The target was a nucleotidyl transferase AbiEii/AbiGii toxin family protein from Fundidesulfovibrio.

Target sequence: MQLDYEGLFKALSEAGIRYLLTGGVAVNFHGLPRMTFDVDLIVLFERDNLERLTTLLEGLGYVPRLPVPAAGLADEATREQWKRDKGLLAYTFMHPSQPMAEVDVMIDTPAPFEELAARGMNVPFGSTTVPLISREDLIATKLGSPRRQDICDVEALRKLEGGS

Starting nanobody (VHH), numbered sequentially along the chain: QVQLQESGGGLVQAGGSLRLSCATSTHITSFLFMAWFRQAPGKEREFVAVLGTVRGNADYANSVKNRFTISRDNAKNTVYLQMNSLKPEDTAVYYCAASSVGFNGNSVDGYGNWGQGTQVTVSS

The predicted pose of the binder on its target:
Amino acid sequence: MQLDYEGLFKALSEAGIRYLLTGGVAVNFHGLPRMTFDVDLIVLFERDNLERLTTLLEGLGYVPRLPVPAAGLADEATREQWKRDKGLLAYTFMHPSQPMAEVDVMIDTPAPFEELAARGMNVPFGSTTVPLISREDLIATKLGSPRRQDICDVEALRKLEGGS
Amino acid sequence: QVQLQESGGGLVQAGGSLRLSCATSTHITSFLFMAWFRQAPGKEREFVAVLGTVRGNADYANSVKNRFTISRDNAKNTVYLQMNSLKPEDTAVYYCAASSVGFNGNSVDGYGNWGQGTQVTVSS
Repeated sequence: MQLDYEGLFKALSEAGIRYLLTGGVAVNFHGLPRMTFDVDLIVLFERDNLERLTTLLEGLGYVPRLPVPAAGLADEATREQWKRDKGLLAYTFMHPSQPMAEVDVMIDTPAPFEELAARGMNVPFGSTTVPLISREDLIATKLGSPRRQDICDVEALRKLEGGS
Repeated sequence: QVQLQESGGGLVQAGGSLRLSCATSTHITSFLFMAWFRQAPGKEREFVAVLGTVRGNADYANSVKNRFTISRDNAKNTVYLQMNSLKPEDTAVYYCAASSVGFNGNSVDGYGNWGQGTQVTVSS
């Protein structure tokens, strides 16, 4: 079962959402084929951006996993509270018809959005363009993780020469 | 519906070379991976080579490393498999495959778009 990735990225672009693609799908975009399902996003933590994202995803049939609005991510104290008190790594949107493919908004990032975006790259994908996290910053999101997949991704990403 | 069309197969003597082509009905950047698989009589379809369309990086099955090269021509919407130093055990139907996202690129299950195949026969 596969999420319509091109359709999602096209919708994000047309709605003017400020984001970067990260996570396992970003590993695929960097040229490393491996199993992944979720779309992981780093987003600009501004209320207007988060509200447009929520409206878009809800219009596509996604629902938040938590009973609190995503716009809370605009507030740093709220992000810290969610990490501390709830143990959250991501704010997740789920789709009832696609239970294996979630859209995750990363709560903790290795640098502010604008710095990550400045190092990123826009890559063509079908009829749209995808803002992709740099290779180096993608590695940084995975350093220190005890998960075998993250360790494997770091090793594979480091073997790629050049790039972003 | 995306269509993939292989060509370039045929009969060749051991030690010879062939180049397979896979023409796509869409631009190659509609996919993140283009791959070649092969199936010998009585065997399961097996991975041969994969190309990442964004960076142009490639990976190969151990059995074909240093003999086969995957490449592309974006202007022609075509992916190639250059096969050198061919052996009788390379005899198979060769399939082109394409995938958008989310796969173990060495697995048949990771590809949703396939060509119809082209026969390669290597005689001793």

All structures and binding effects were computed, not measured.

The first step combined binder mutations F33Q and V54I. Phe33 in CDR1 had rested against target Asn28, Gly31, Leu32 and Pro33, and Val54 in CDR2 against target Val123. The variant showed much poorer predicted binding, and the starting design remained the incumbent. No reliable complex emerged. Flexible, polar glutamine probably covered the target loop less well than a ring, although neither mutation was tested alone.

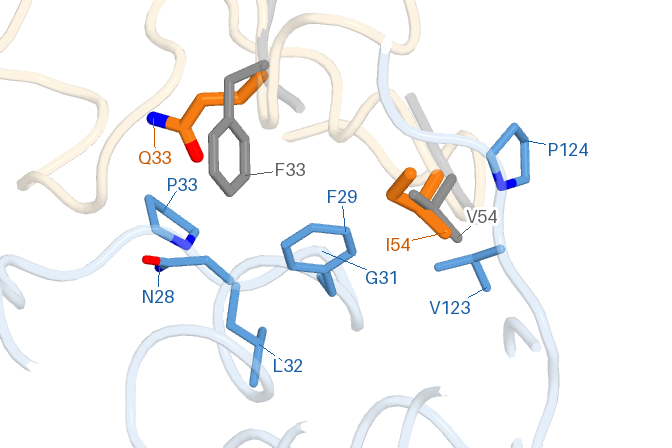
F33Q and V54I near target Asn28, Pro33 and Val123, with old side chains gray, new ones orange and target residues blue. In every panel, a dashed line is a polar contact in that particular model; a bond that most other predictions lack is treated as absent in the text.

Next, G105L replaced a CDR3 glycine that had grazed target Pro33. The variant was dropped, being predicted to bind far worse. Its placement was uncertain; this version of the loop may have needed glycine's small size or flexibility.

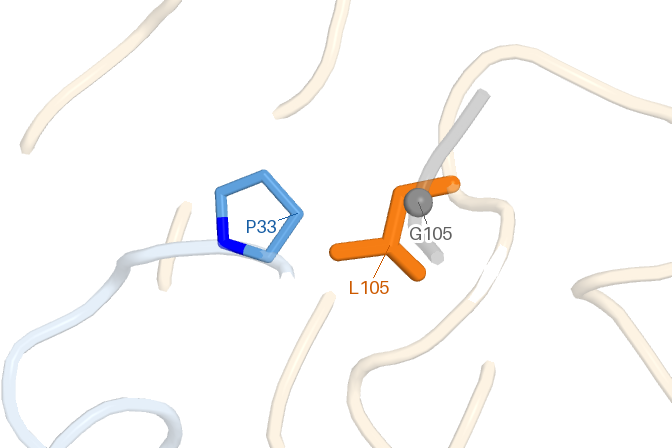
G105L beside target Pro33.

The third step paired N57D with N104F. Asn57 in CDR2 had hydrogen-bonded to the backbone of target Gly31, while Asn104 in CDR3 had brushed target Pro33, Arg34 and Met35. Affinity was estimated to be lower than the incumbent's. No dependable binding mode was found. Aspartate lacks asparagine's side-chain donor, a possible cost if the partner was the Gly31 carbonyl.

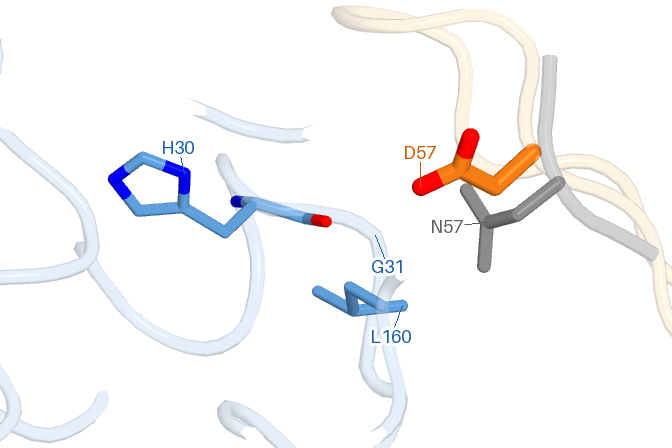
N57D near target His30, Gly31 and Leu160.

F33L and F103Y followed. Binder Phe33 had covered the target loop around Gly31, and Phe103 in CDR3 had shared a main-chain hydrogen bond with target Arg34. With both mutations, the binder was expected to bind far less avidly. The complex was unresolved. A second setback involving Phe33 suggested that its ring mattered, though the tyrosine could also have been responsible.

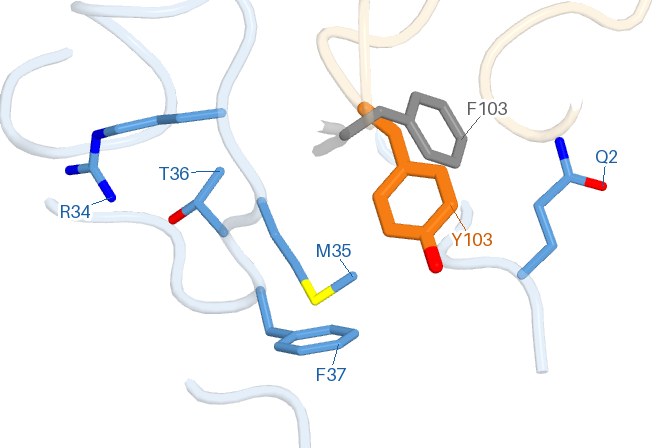
F103Y near target Arg34, Met35 and Thr36.

The fifth step joined R55W to N104F. Arg55 in CDR2 had hydrogen-bonded to target His30 and touched Gly163, close to the like charge of target Arg135; binder Asn104 had made only glancing contacts. The variant showed poorer predicted binding. Trp55 bonded to the backbone of target Phe29 and lay against His30 and Met121, while Phe104 met target Met35. These contacts did not explain the decline.

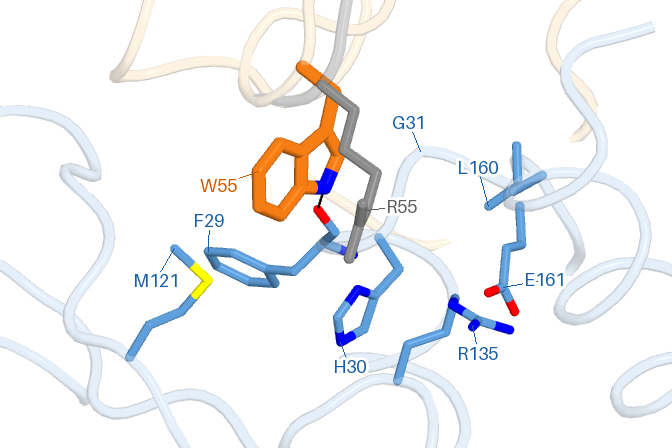
R55W among target Phe29, His30, Met121 and Arg135.

T53V, F103V and G105L were then introduced together. Thr53 in CDR2 had lacked a persistent contact, Phe103 had bonded to the backbone of target Arg34, and Gly105 had skimmed target Pro33. The variant was a keeper, predicted to bind better, and became the incumbent. Val53 still had no stable partner and Val103 only brushed the target, but Leu105 settled against target Pro33. Since G105L alone had fared badly, its effect evidently depended on one or both companions. Perhaps the smaller residue at 103 let CDR3 accommodate the leucine.

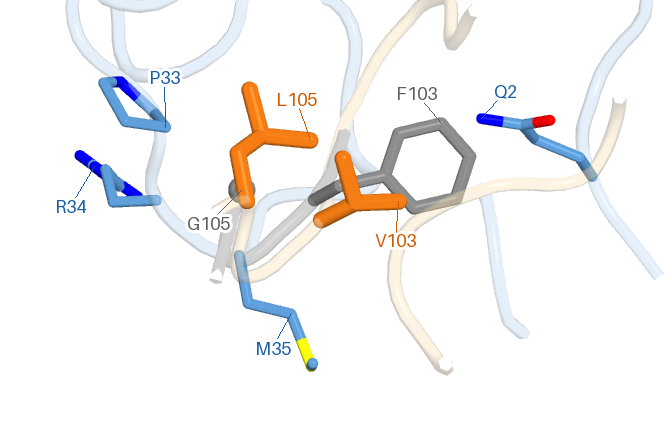
F103V and G105L beside target Pro33, Arg34 and Met35.

The seventh step added R55I and V103P. Binder Arg55 had contacted target His30 and Leu160, still near Arg135, and Val103 had lightly touched target Pro33 through Met35. Affinity was estimated to exceed the incumbent's, and both mutations were carried forward. Ile55 leaned on target His30 without a hydrogen bond, and Pro103 grazed target Arg34 and Met35. Relief of charge repulsion or a stiffer CDR3 may have helped, although removing the charge had not sufficed in the variant containing R55W.

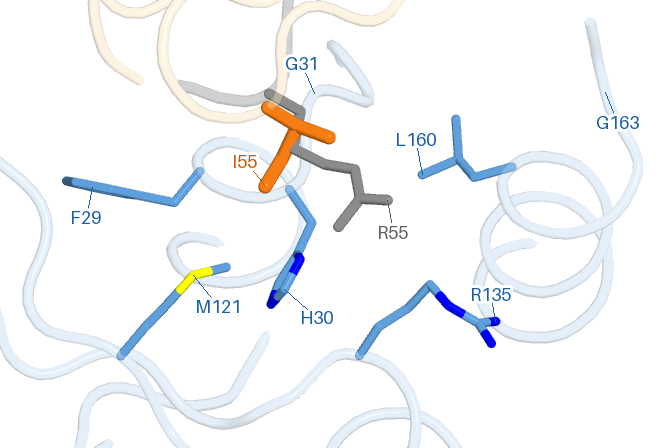
R55I near target His30, Arg135 and Leu160.

I55L and G102Y came next. Binder Ile55 had touched target His30, and the backbone of Gly102 in CDR3 had hydrogen-bonded to target Asn28. With this pair, the binder was expected to bind much less avidly. It could not be placed reliably. Tyrosine plausibly obstructed the close backbone approach that glycine allowed, but its effect was not separated from that of I55L.

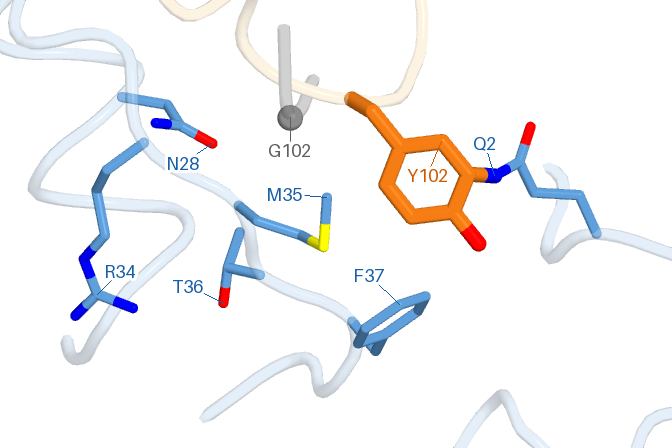
G102Y near target Asn28, Arg34 and Phe37.

The ninth step tested V54F alone, where the binder's valine had nestled against target Phe29 and Val123. The variant showed much poorer predicted binding. Phe54 retained target Val123 and reached Met121 but lost Phe29, suggesting that the ring was too large for valine's hydrophobic niche.

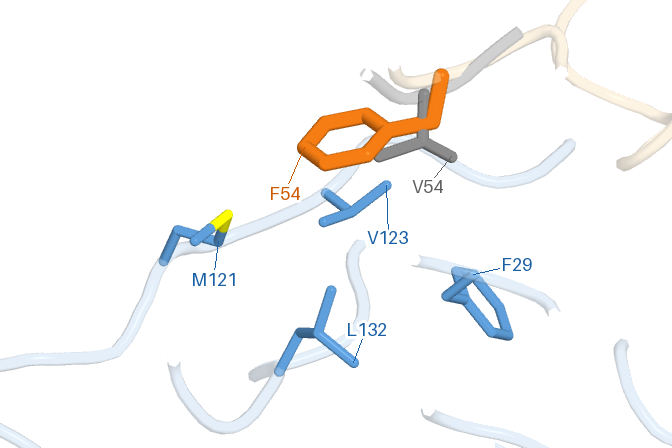
V54F among target Phe29, Met121 and Val123.

F33L, N57Q and S100I were tried together. Binder Phe33 had covered the target loop around Gly31, Asn57 had bonded to that glycine and touched target Leu160, and Ser100 in CDR3 had skimmed target Phe125. The variant was discarded, with far worse binding predicted. No trustworthy complex resulted. Losing the ring or lengthening the amide could have disturbed the fit, and a cost from S100I could not be excluded.

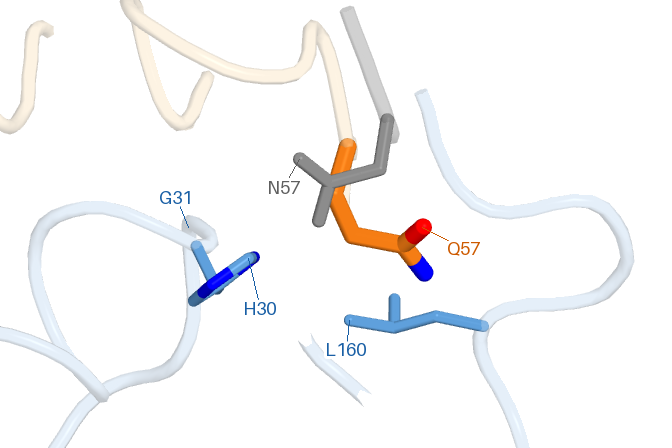
N57Q near target His30, Gly31 and Leu160.

The eleventh step comprised L32F, I55T and N57G. Leu32 in CDR1 had sat against target Asn28, Phe29 and Phe125, Ile55 against target His30, and Asn57 against target Gly31 and Leu160. Affinity was estimated to be far below the incumbent's. The new contacts were uncertain, leaving crowding at 32, reduced packing at 55 and loss of the hydrogen bond at 57 as possible causes.

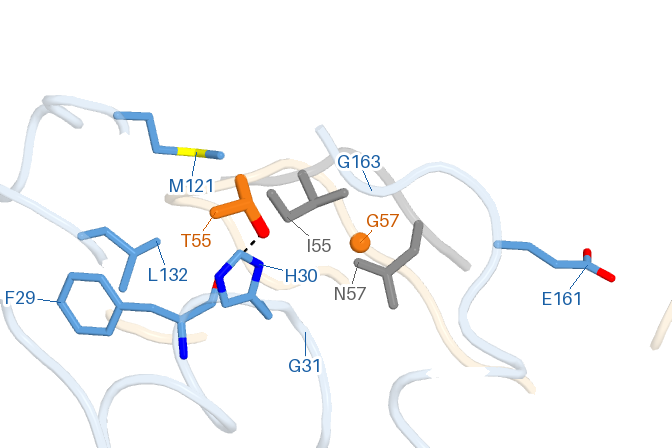
I55T and N57G near target Phe29, His30 and Gly31.

T29Y, S30K and N57L followed. In CDR1, Thr29 had touched target Pro124 and shared a main-chain hydrogen bond with Gly126, while Ser30 had brushed target Phe125 and Gly126. Binder Asn57 had bonded to target Gly31. With these mutations, the binder was expected to bind far less avidly. No clear binding mode emerged. Leucine could not supply the amide's hydrogen bond, though the bulkier CDR1 might have mattered as much.

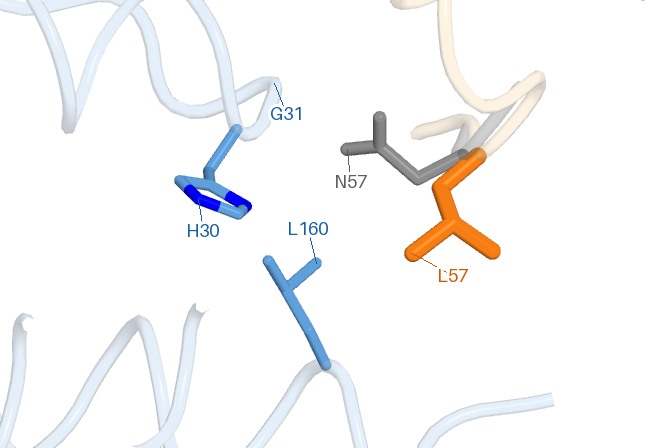
N57L, superposed on the incumbent's pose, near target His30, Gly31 and Leu160.

The thirteenth step combined I55G, P103I and L105M. These binder positions had respectively contacted target His30, grazed Arg34 and Met35, and rested on Pro33. The variant showed much poorer predicted binding. Its orientation was unresolved. Removing a packing side chain and proline's constraint may have loosened both CDR2 and CDR3.

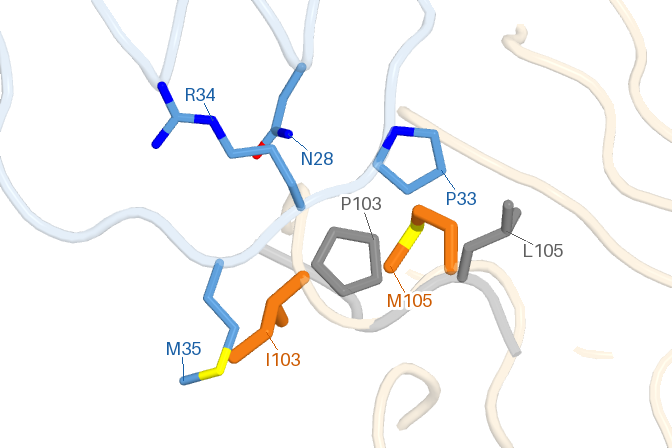
P103I and L105M, superposed on the incumbent's pose, near target Pro33, Arg34 and Met35.

P103S was then tested alone, replacing a proline only marginally in contact with target Arg34 and Met35. The variant was dropped, being predicted to bind far worse. Ser103 pressed against target Met35, and binder His27 and Thr29 gained contacts around target Phe125 and Gly126. However, binder Phe33, Asn57 and Val101 lost their respective contacts with target Pro33, Leu160 and Tyr5. Such scattered changes suggested that proline shaped CDR3 and thereby seated the whole binder.

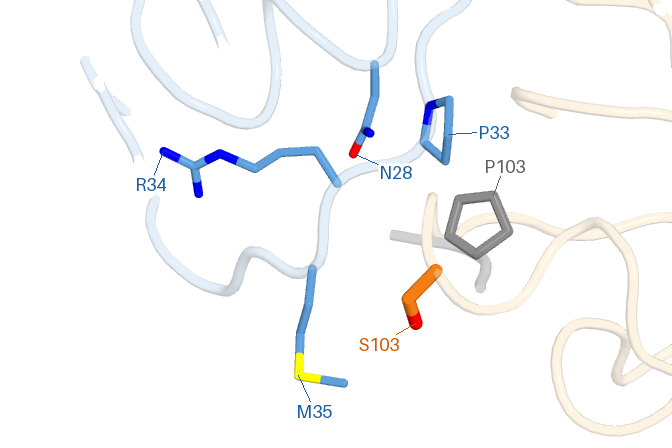
P103S beside target Pro33, Arg34 and Met35.

The fifteenth step, L32P, replaced the binder leucine lying against target Asn28, Phe29 and Phe125. Affinity was estimated to be much lower than the incumbent's. No reliable complex was obtained. Proline probably lacked the reach to meet the aromatic rings and may have distorted CDR1.

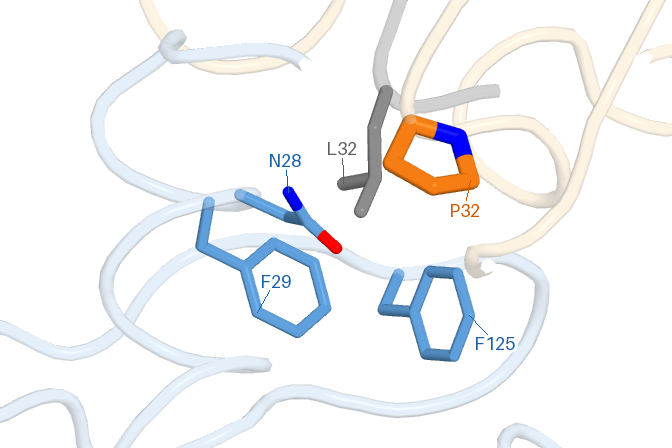
L32P near target Asn28, Phe29 and Phe125.

N106G altered a CDR3 asparagine that had no lasting target contact. With N106G, the binder was expected to bind more avidly, and the mutation was kept. Gly106 likewise had no stable partner, but binder Asn104 gained a hydrogen bond to the backbone of target Met35. Glycine's conformational freedom may have let the loop bring this nearby residue into position.

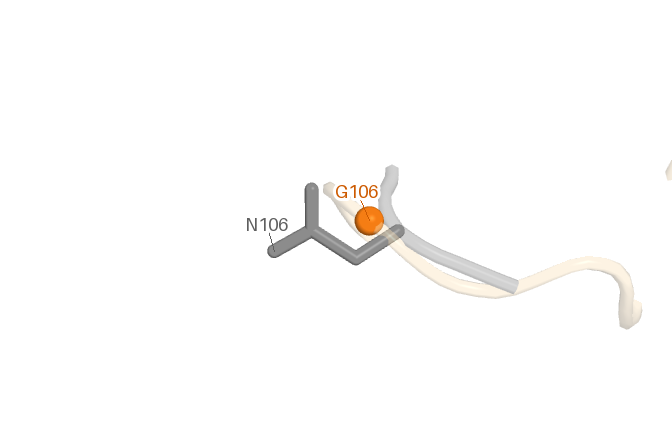
N106G, with no target residue close enough to be drawn.

The best design carried T53V, R55I, F103P, G105L and N106G. It was predicted to bind far better than the starting nanobody, through a confidently modelled interface.

Final sequence: QVQLQESGGGLVQAGGSLRLSCATSTHITSFLFMAWFRQAPGKEREFVAVLGVVIGNADYANSVKNRFTISRDNAKNTVYLQMNSLKPEDTAVYYCAASSVGPNLGSVDGYGNWGQGTQVTVSS

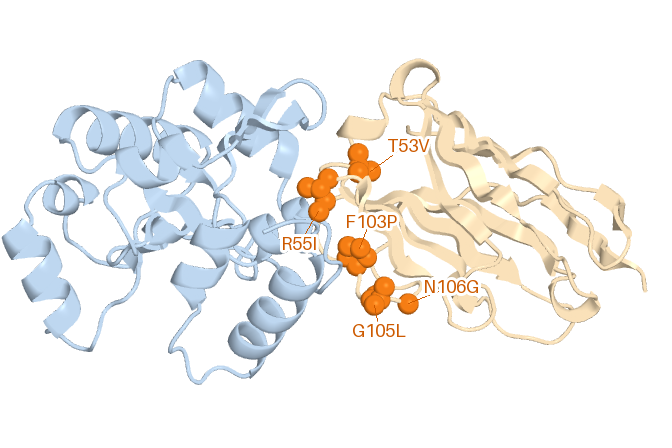
The final complex, with the target pale blue, the binder pale orange and side chains differing from the start as orange spheres.

Overall, the predictions favored a binder that combined fitted hydrophobic side chains with hydrogen bonds to the target's backbone. In CDR1, this meant Thr29 beside target Pro124 and Gly126, leucine at 32 against target Phe29 and Phe125, and probably an aromatic ring at 33. In CDR2, it meant compact valine at 54, uncharged isoleucine at 55 against target His30, and asparagine at 57 to bond with target Gly31. The preferences at 33, 55 and 57 rested on combined mutations only.

In CDR3, the favored arrangement placed Val101 on target Tyr5 and Val25, Gly102 against target Asn28, and Leu105 on target Pro33. Rigid Pro103 and flexible Gly106 appeared to shape the loop, which in the final model hydrogen-bonded to target Arg34 and Met35 through the Pro103 backbone and Asn104. The predictions argued against proline at 32, a large ring at 54, serine in place of Pro103, leucine at 105 in the otherwise unchanged starting design and, less certainly, bulk at 102.